# Binder variants against an SCP domain-containing protein from Necator americanus

The target was an SCP domain-containing protein from Necator americanus.

Target sequence: MYQWAPFFLMLAFCRLGNFQEAPSCPENDQFTLNSTIRKQLYDRISKLSKPLKYDCGLESMGGLALNDPNKNMESLKPKKVLTYYVFGQSGANLERAIRLFVGKYRNEIKKLEKEEHFGCNYINANDKHQFICVFE

Starting minibinder sequence: EIYGVEMDEKEFILFDELFDELEKANPEEREKILKEFREKKKDYPNFEDIAKIAEYDFAEEDQ

Backbone model:
Amino acid sequence: MYQWAPFFLMLAFCRLGNFQEAPSCPENDQFTLNSTIRKQLYDRISKLSKPLKYDCGLESMGGLALNDPNKNMESLKPKKVLTYYVFGQSGANLERAIRLFVGKYRNEIKKLEKEEHFGCNYINANDKHQFICVFE
Amino acid sequence: EIYGVEMDEKEFILFDELFDELEKANPEEREKILKEFREKKKDYPNFEDIAKIAEYDFAEEDQ
Repeated sequence: MYQWAPFFLMLAFCRLGNFQEAPSCPENDQFTLNSTIRKQLYDRISKLSKPLKYDCGLESMGGLALNDPNKNMESLKPKKVLTYYVFGQSGANLERAIRLFVGKYRNEIKKLEKEEHFGCNYINANDKHQFICVFE
Repeated sequence: EIYGVEMDEKEFILFDELFDELEKANPEEREKILKEFREKKKDYPNFEDIAKIAEYDFAEEDQ
């Protein structure tokens, strides 16, 4: 039991260790992110900082900020906030834009030590993919 | 603390073309493509940042 059970469990963990279950958020919220986009952002960010847990409230706060005509971020202080605006029209190269966003902040995300939760959002506006992630 | 970065159209096109080449390549070819990119594009302001983002992204795909 001891010799083979840890070995088999370790192999199963190795295949599952890079994935946590995709988070779900209430779809009736005004700023609920598309679940496919949330999964891609979550999967990539959680690989870089495994203690972080997804928070639908932070996702909603990020969405409110992105949809503000003035991009007012005062309600997010003192949280850590990452934004990235990438040229691109709606639907075009979205997966690649997500890779750019997370890749640009790779080192900043890996350096997070005190934060326990994060949430992200996205809109396409003004010919740009616009991303936000909020950490606390 | 709030961070913000914007990628303009020229930088995106440069990155998009690099990704297109890397997606078609095997790992050995990727090393050559990245080396050539760094040599040919060293005069662009953020070329190394673009190269590192692409390099790490394709290395993570192999995991």

All structures and outcomes described here were predicted by a model, and none was measured in an experiment.

## The binder's strand and nearby positions

The first mutant changed binder tyrosine 3 to threonine and glutamate 9 to phenylalanine. Tyr3 had formed backbone hydrogen bonds with target Val81 and Thr83 and rested against Leu82 and Tyr105, while Glu9 had touched target Phe87. The mutant ranked level with the starting design and was set aside. Thr3 gave up Leu82 but preserved the backbone pairing, and Phe9 still met Phe87. Threonine suits a β-strand, which may explain why the smaller residue was tolerated.

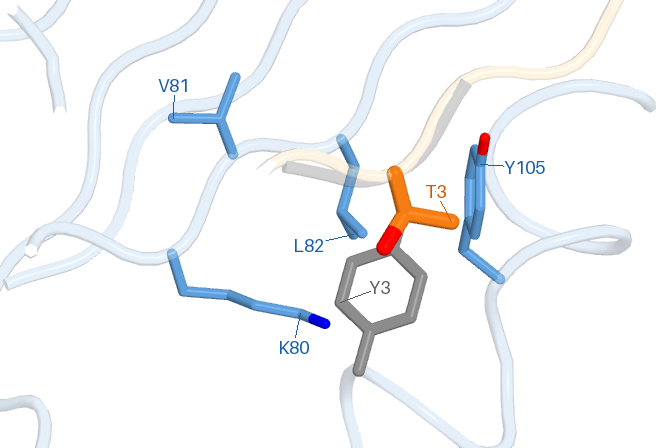
Binder tyrosine 3 to threonine near target Lys80, Val81, Leu82 and Tyr105, with the old side chain in gray, the new one in orange and target residues in blue. These views use one predicted model apiece and draw its polar contacts as dashes; the discussion ignores those that don't recur across predictions.

Next, binder glutamate 1 to asparagine was combined with tyrosine 56 to asparagine. Glu1 had bonded to the backbone of target Lys79 and Val81, and Tyr56 had leaned on target Arg106. The modelled interaction got stronger, and this became the best design so far. Asn1 added a backbone hydrogen bond to Lys77, while Asn56 stayed against Arg106. Longer strand pairing may have helped, although neither swap was tested alone.

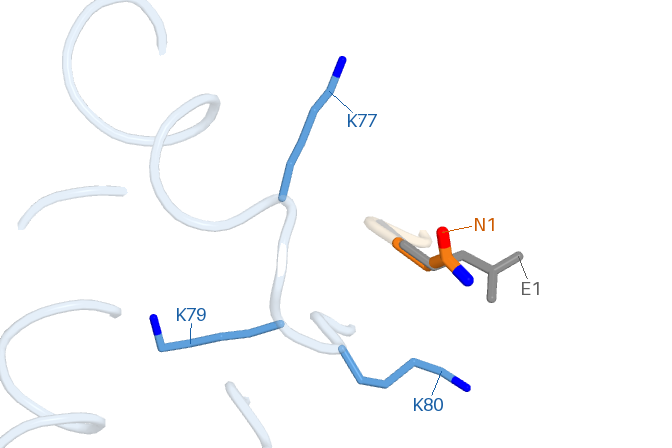
Binder glutamate 1 to asparagine beside target Lys77, Lys79 and Lys80.

A further mutant took binder tyrosine 3 to aspartate and phenylalanine 12 to asparagine. Tyr3 now touched target Lys80 as well as its earlier partners, and Phe12 lay against target Val86, Asn93 and Leu100. The result was a predicted loss. Asp3 only grazed the target, and the backbone pairing disappeared at both positions 1 and 3. Asn12 left the old contacts of Phe12 and bonded to the backbone of target Phe87. Aspartate is a poor strand former and asparagine a poor cover for a nonpolar patch, so either could have been responsible.

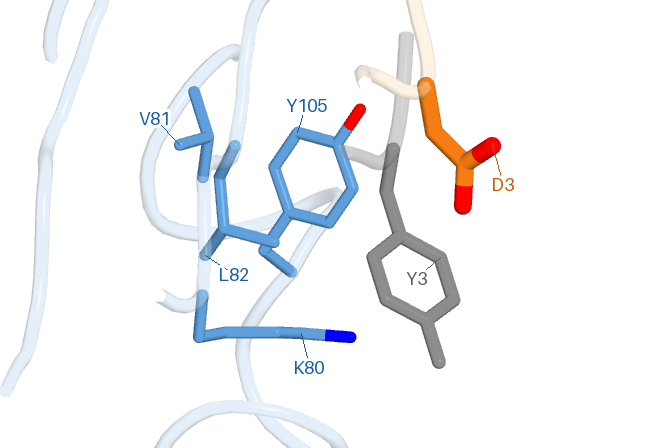
Binder tyrosine 3 to aspartate near target Lys80, Val81, Leu82 and Tyr105.

Binder valine 5 to leucine was tested alone. Val5, in the loop after the strand, had bonded to the backbone of target Thr83 and Tyr85 and touched Tyr84 and Lys104. The ranking hardly moved, and valine stayed. Leu5 retained those contacts and reached target Tyr105, while binder Met7 lost touch with target Val86. Extra nonpolar bulk here apparently brought no net benefit.

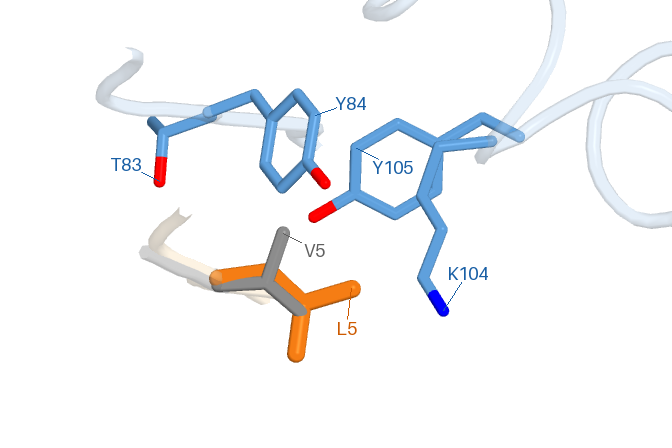
Binder valine 5 to leucine among target Thr83, Tyr84, Lys104 and Tyr105.

## The binder's helices and flanking loops

In the binder's third helix, glutamate 60 to leucine replaced a residue that had formed a salt bridge with target Arg106. This mutant ranked lower than the best design so far. Leu60 settled against target Lys47 instead. The likely cost was the removal of an acidic group from a positively charged part of the target.

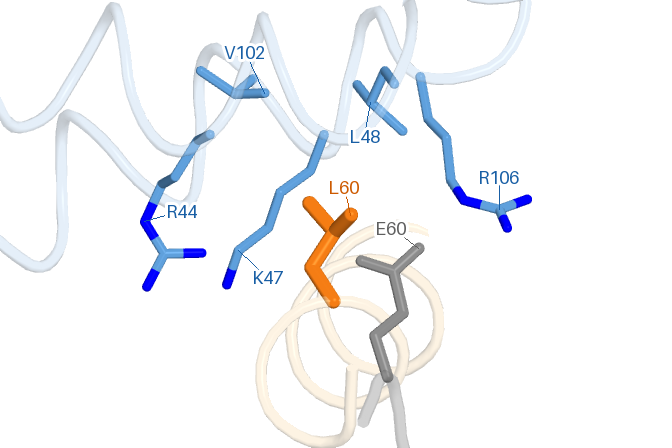
Binder glutamate 60 to leucine near target Arg44, Lys47, Leu48, Val102 and Arg106.

Binder phenylalanine 19 to methionine was paired with glutamine 63 to asparagine. Phe19, in the first helix, had rested on target Arg96 and Arg99, whereas the terminal Gln63 had only brushed target Lys47. There was no clear predicted gain or loss, and the pair was dropped. Met19 touched Arg96 alone, Asn63 found no stable partner, and backbone hydrogen bonds were lost at binder Asn1 and Met7. An aromatic ring at position 19 seemed dispensable.

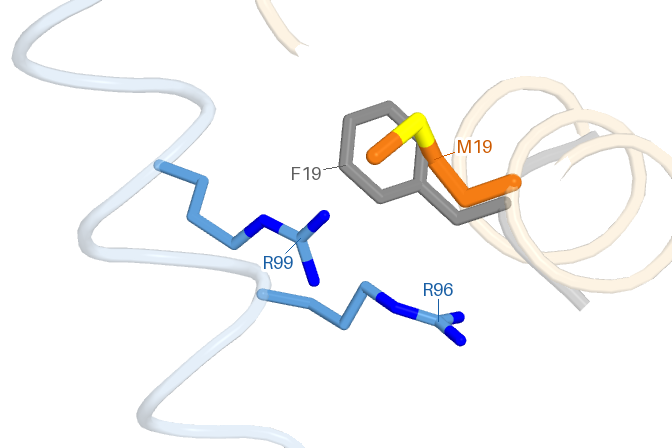
Binder phenylalanine 19 to methionine beside target Arg96 and Arg99.

Another mutant carried binder isoleucine 53 to glutamine and glutamate 60 to aspartate. Ile53 had sat against target Leu100, Gly103 and Lys104, and Glu60 had paired with target Arg106. The modelled interaction got much weaker. Asp60 preserved the salt bridge, but Gln53 retained only Lys104. Placing a polar amide where a hydrocarbon had covered Leu100 was the more likely cause, though a contribution from the shorter acid could not be excluded.

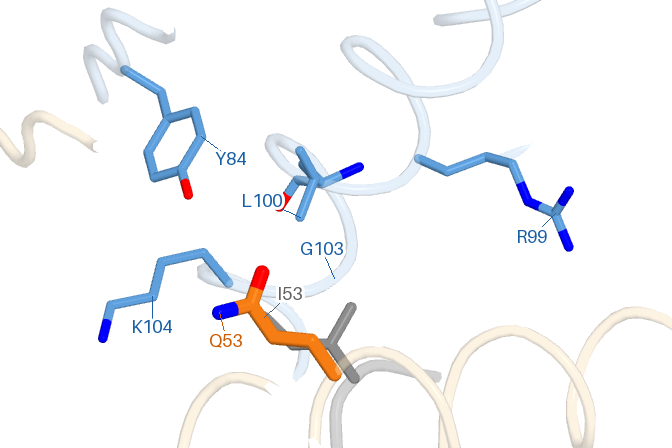
Binder isoleucine 53 to glutamine near target Tyr84, Arg99, Leu100, Gly103 and Lys104.

Binder glycine 4 to tyrosine came together with phenylalanine 58 to aspartate. Both old residues had been peripheral, with Gly4 skimming target Thr83 and Tyr105, and Phe58 skimming target Arg99. The pair ranked lower. Tyr4 remained just as marginal, and Asp58 had no lasting contact with the target. The contacts did not explain the loss, which might have arisen within the binder's own fold.

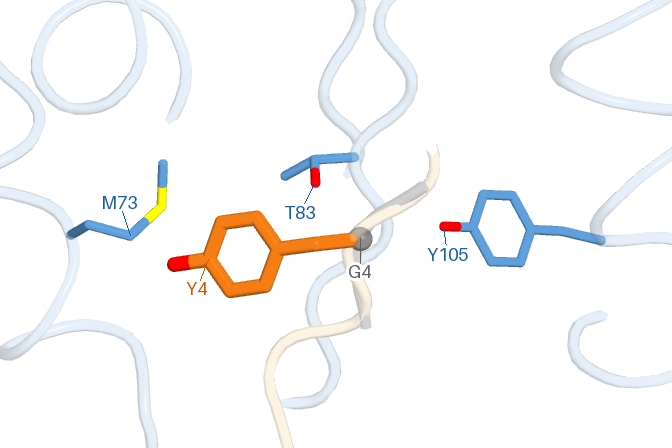
Binder glycine 4 to tyrosine near target Met73, Thr83 and Tyr105.

The single swap of binder phenylalanine 15 to lysine altered a first-helix residue that had lain against target Arg96 and Leu100. A large predicted loss followed. The model could no longer settle on a reliable bound arrangement, so no new contacts could be assigned. Lysine probably both removed the nonpolar cover from Leu100 and brought a positive charge up against Arg96.

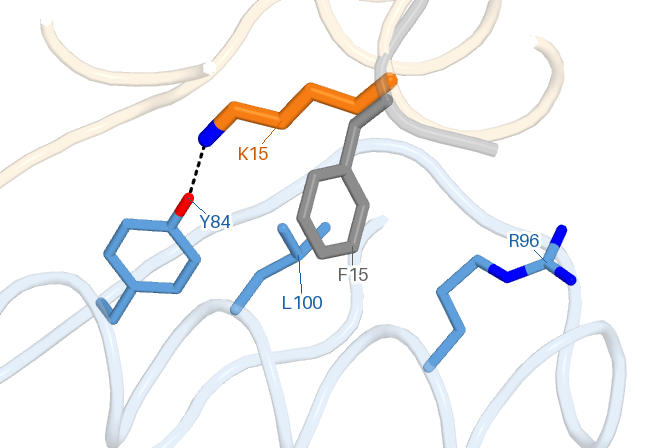
Binder phenylalanine 15 to lysine near target Tyr84, Arg96 and Leu100.

## The loop along target Tyr85

Binder glutamate 6 to tryptophan was made alongside glutamine 63 to arginine. Glu6 had touched target Tyr85 and formed a salt bridge with Lys128, while Gln63 had been only loosely near target Lys47. The modelled interaction was essentially unchanged, and neither swap was retained. Trp6 spread across Tyr85, Val86 and Lys128, and Arg63 held no steady contact. The broad ring may have compensated for the missing charge pair.

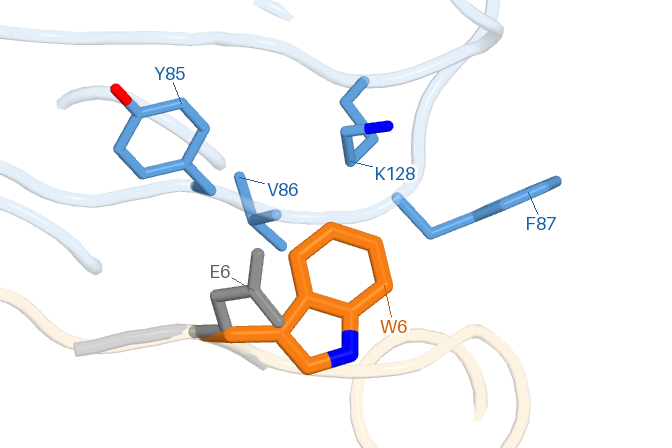
Binder glutamate 6 to tryptophan beside target Tyr85, Val86, Phe87 and Lys128.

The following mutant changed binder glutamate 6 to glutamine and glutamate 9 to valine, at positions that had contacted target Tyr85 and Lys128, and target Phe87, respectively. It ranked lower than the best design so far. Gln6 kept only Tyr85, Val9 still touched Phe87, and binder Met7 lost its backbone hydrogen bond to Phe87. Unlike tryptophan, glutamine offered nothing in place of the salt bridge. That was a plausible cause, but the valine could also have mattered.

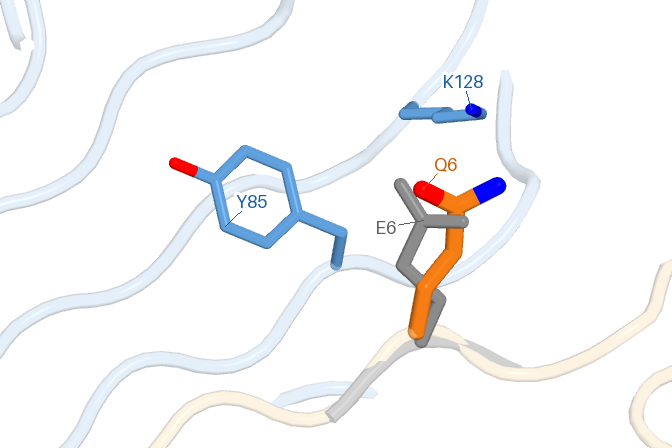
Binder glutamate 6 to glutamine near target Tyr85 and Lys128.

Binder valine 5 to glycine removed the side chain that had touched target Tyr84 and Lys104, at a position bonded to the backbone of Thr83 and Tyr85. The swap gave a predicted gain and was carried forward. Gly5 retained only the hydrogen bond to Tyr85, and binder Met7 and Phe15 also shed contacts, so the contacts did not account for the result. Glycine may have allowed a loop conformation less accessible to valine or leucine.

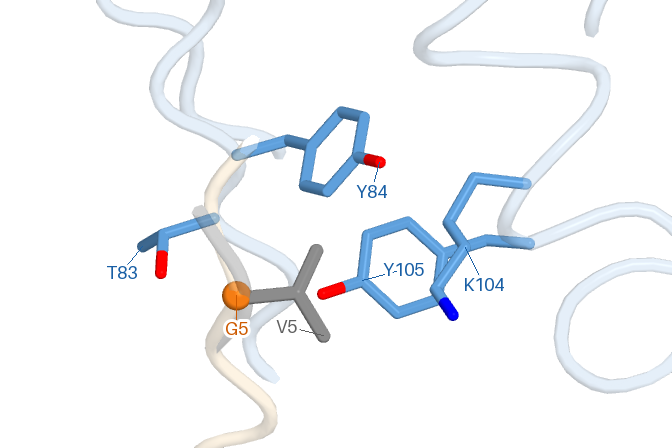
Binder valine 5 to glycine among target Thr83, Tyr84, Lys104 and Tyr105.

## Around target Arg96 and Arg99

In the third helix, binder aspartate 57 to threonine was joined by phenylalanine 58 to methionine. Asp57 had formed salt bridges with target Arg44 and Arg99, and Phe58 had made only glancing contact with Arg99. The modelled interaction got weaker. Thr57 rested on Arg99 and bonded to its backbone, while Met58 had no stable target partner. Threonine may have given too little in return for the salt bridges. Alternatively, Phe58 may have supported the binder's fold, since the earlier mutant lacking it had also ranked lower.

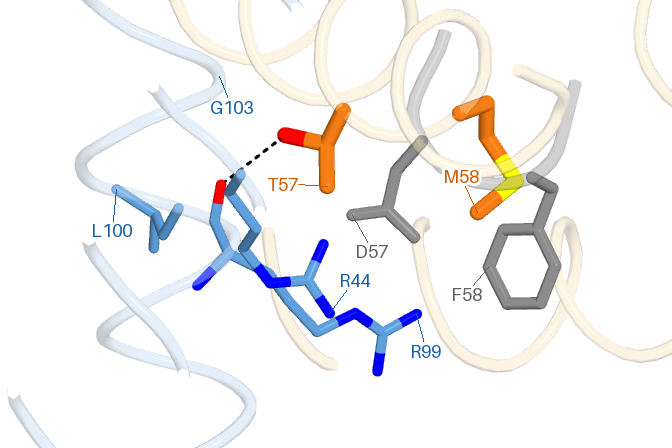
Binder aspartate 57 to threonine and phenylalanine 58 to methionine near target Arg44, Arg99, Leu100 and Gly103.

Binder aspartate 57 to isoleucine was then made alone, again replacing the partner of target Arg44 and Arg99. This mutant ranked higher and became the best design so far. Ile57 lay against Arg99 without any salt bridge, and binder Asn56 gained a hydrogen bond to the backbone of target Gly103. The threonine mutant had shown that bond too, so it was not a sufficient explanation. Isoleucine probably suited the hydrocarbon stem of the arginine better than either polar residue.

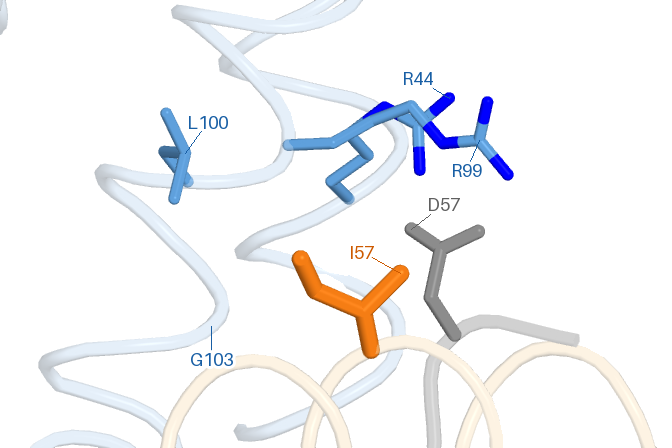
Binder aspartate 57 to isoleucine near target Arg44, Arg99, Leu100 and Gly103.

Binder phenylalanine 19 to methionine returned, now with glutamate 23 to aspartate. Phe19 had touched target Arg96 and Arg99, and Glu23 at this stage formed a salt bridge with Arg96 only. The modelled interaction got stronger, and both swaps were kept. Met19 rested on Arg96, Asp23 bridged both arginines, and binder Asp16 regained a hydrogen bond to Arg96. The methionine had brought no gain in its earlier pairing, which pointed to the aspartate or the combination, although the background had also changed.

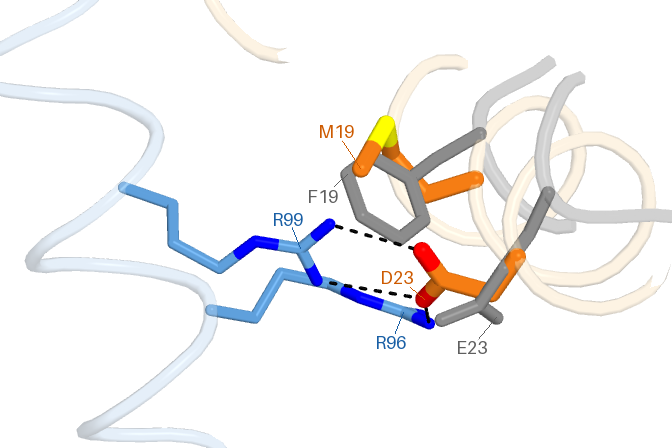
Binder glutamate 23 to aspartate and phenylalanine 19 to methionine beside target Arg96 and Arg99.

## The junction of strand and loop

Binder tyrosine 3 to threonine was combined with glycine 4 to phenylalanine. Tyr3 had paired with target Val81 and Thr83 and touched Lys80, Leu82 and Tyr105, while Gly4 had scarcely reached the target. The ranking stayed about the same, and the swaps were not adopted. Thr3 again maintained the strand pairing, and Phe4 met target Tyr85. Elsewhere, binder Asp49 formed a salt bridge with target Lys104 as Glu60 lost its own with Arg106. These changes may have offset one another.

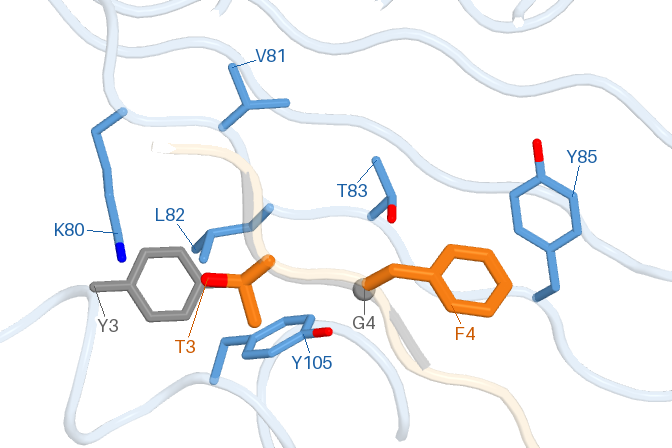
Binder tyrosine 3 to threonine and glycine 4 to phenylalanine near target Lys80, Val81, Leu82, Thr83, Tyr85 and Tyr105.

## The interface as a whole

The best design overall carried Asn1, Gly5, Met19, Asp23, Asn56 and Ile57. It ranked far higher than the starting design, and its interface was predicted with confidence.

Final minibinder sequence: NIYGGEMDEKEFILFDELMDELDKANPEEREKILKEFREKKKDYPNFEDIAKIAENIFAEEDQ

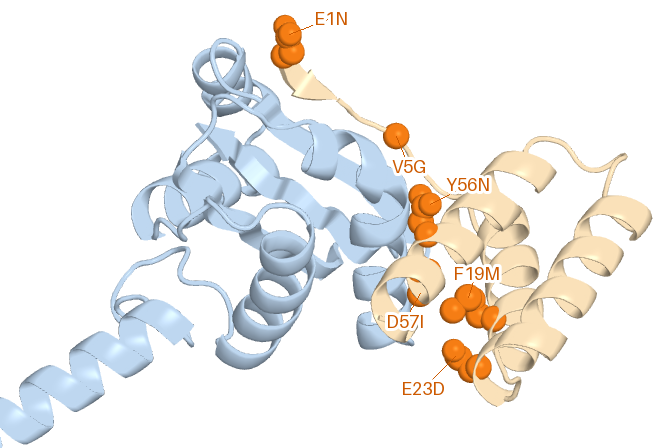
The whole final complex, with the target in pale blue, the binder in pale orange and side chains that differ from the start as orange spheres.

The predictions favored a binder whose first seven residues ran along target Lys77 to Phe87, held by backbone hydrogen bonds. Position 3 accepted tyrosine or threonine, glycine was preferred at position 5, and position 6 appeared to need either an acid or a large ring to engage target Lys128.

Nonpolar side chains were favored around target Leu100, supplied by binder Met7, Phe12, Phe15 and Ile53. The largest predicted losses came with lysine at position 15 and with the mutant containing glutamine at position 53. Around this patch, binder acids at positions 16, 20, 23, 60 and 61 met target Arg44, Arg96, Arg99 and Arg106. Not every arginine contact called for an acid, since isoleucine outranked aspartate at position 57.

The predictions argued against polar or positive side chains over target Leu100 and against leucine at binder position 60. On the weaker evidence of paired swaps, they also discouraged aspartate in the binder's strand and the replacement of binder Phe58.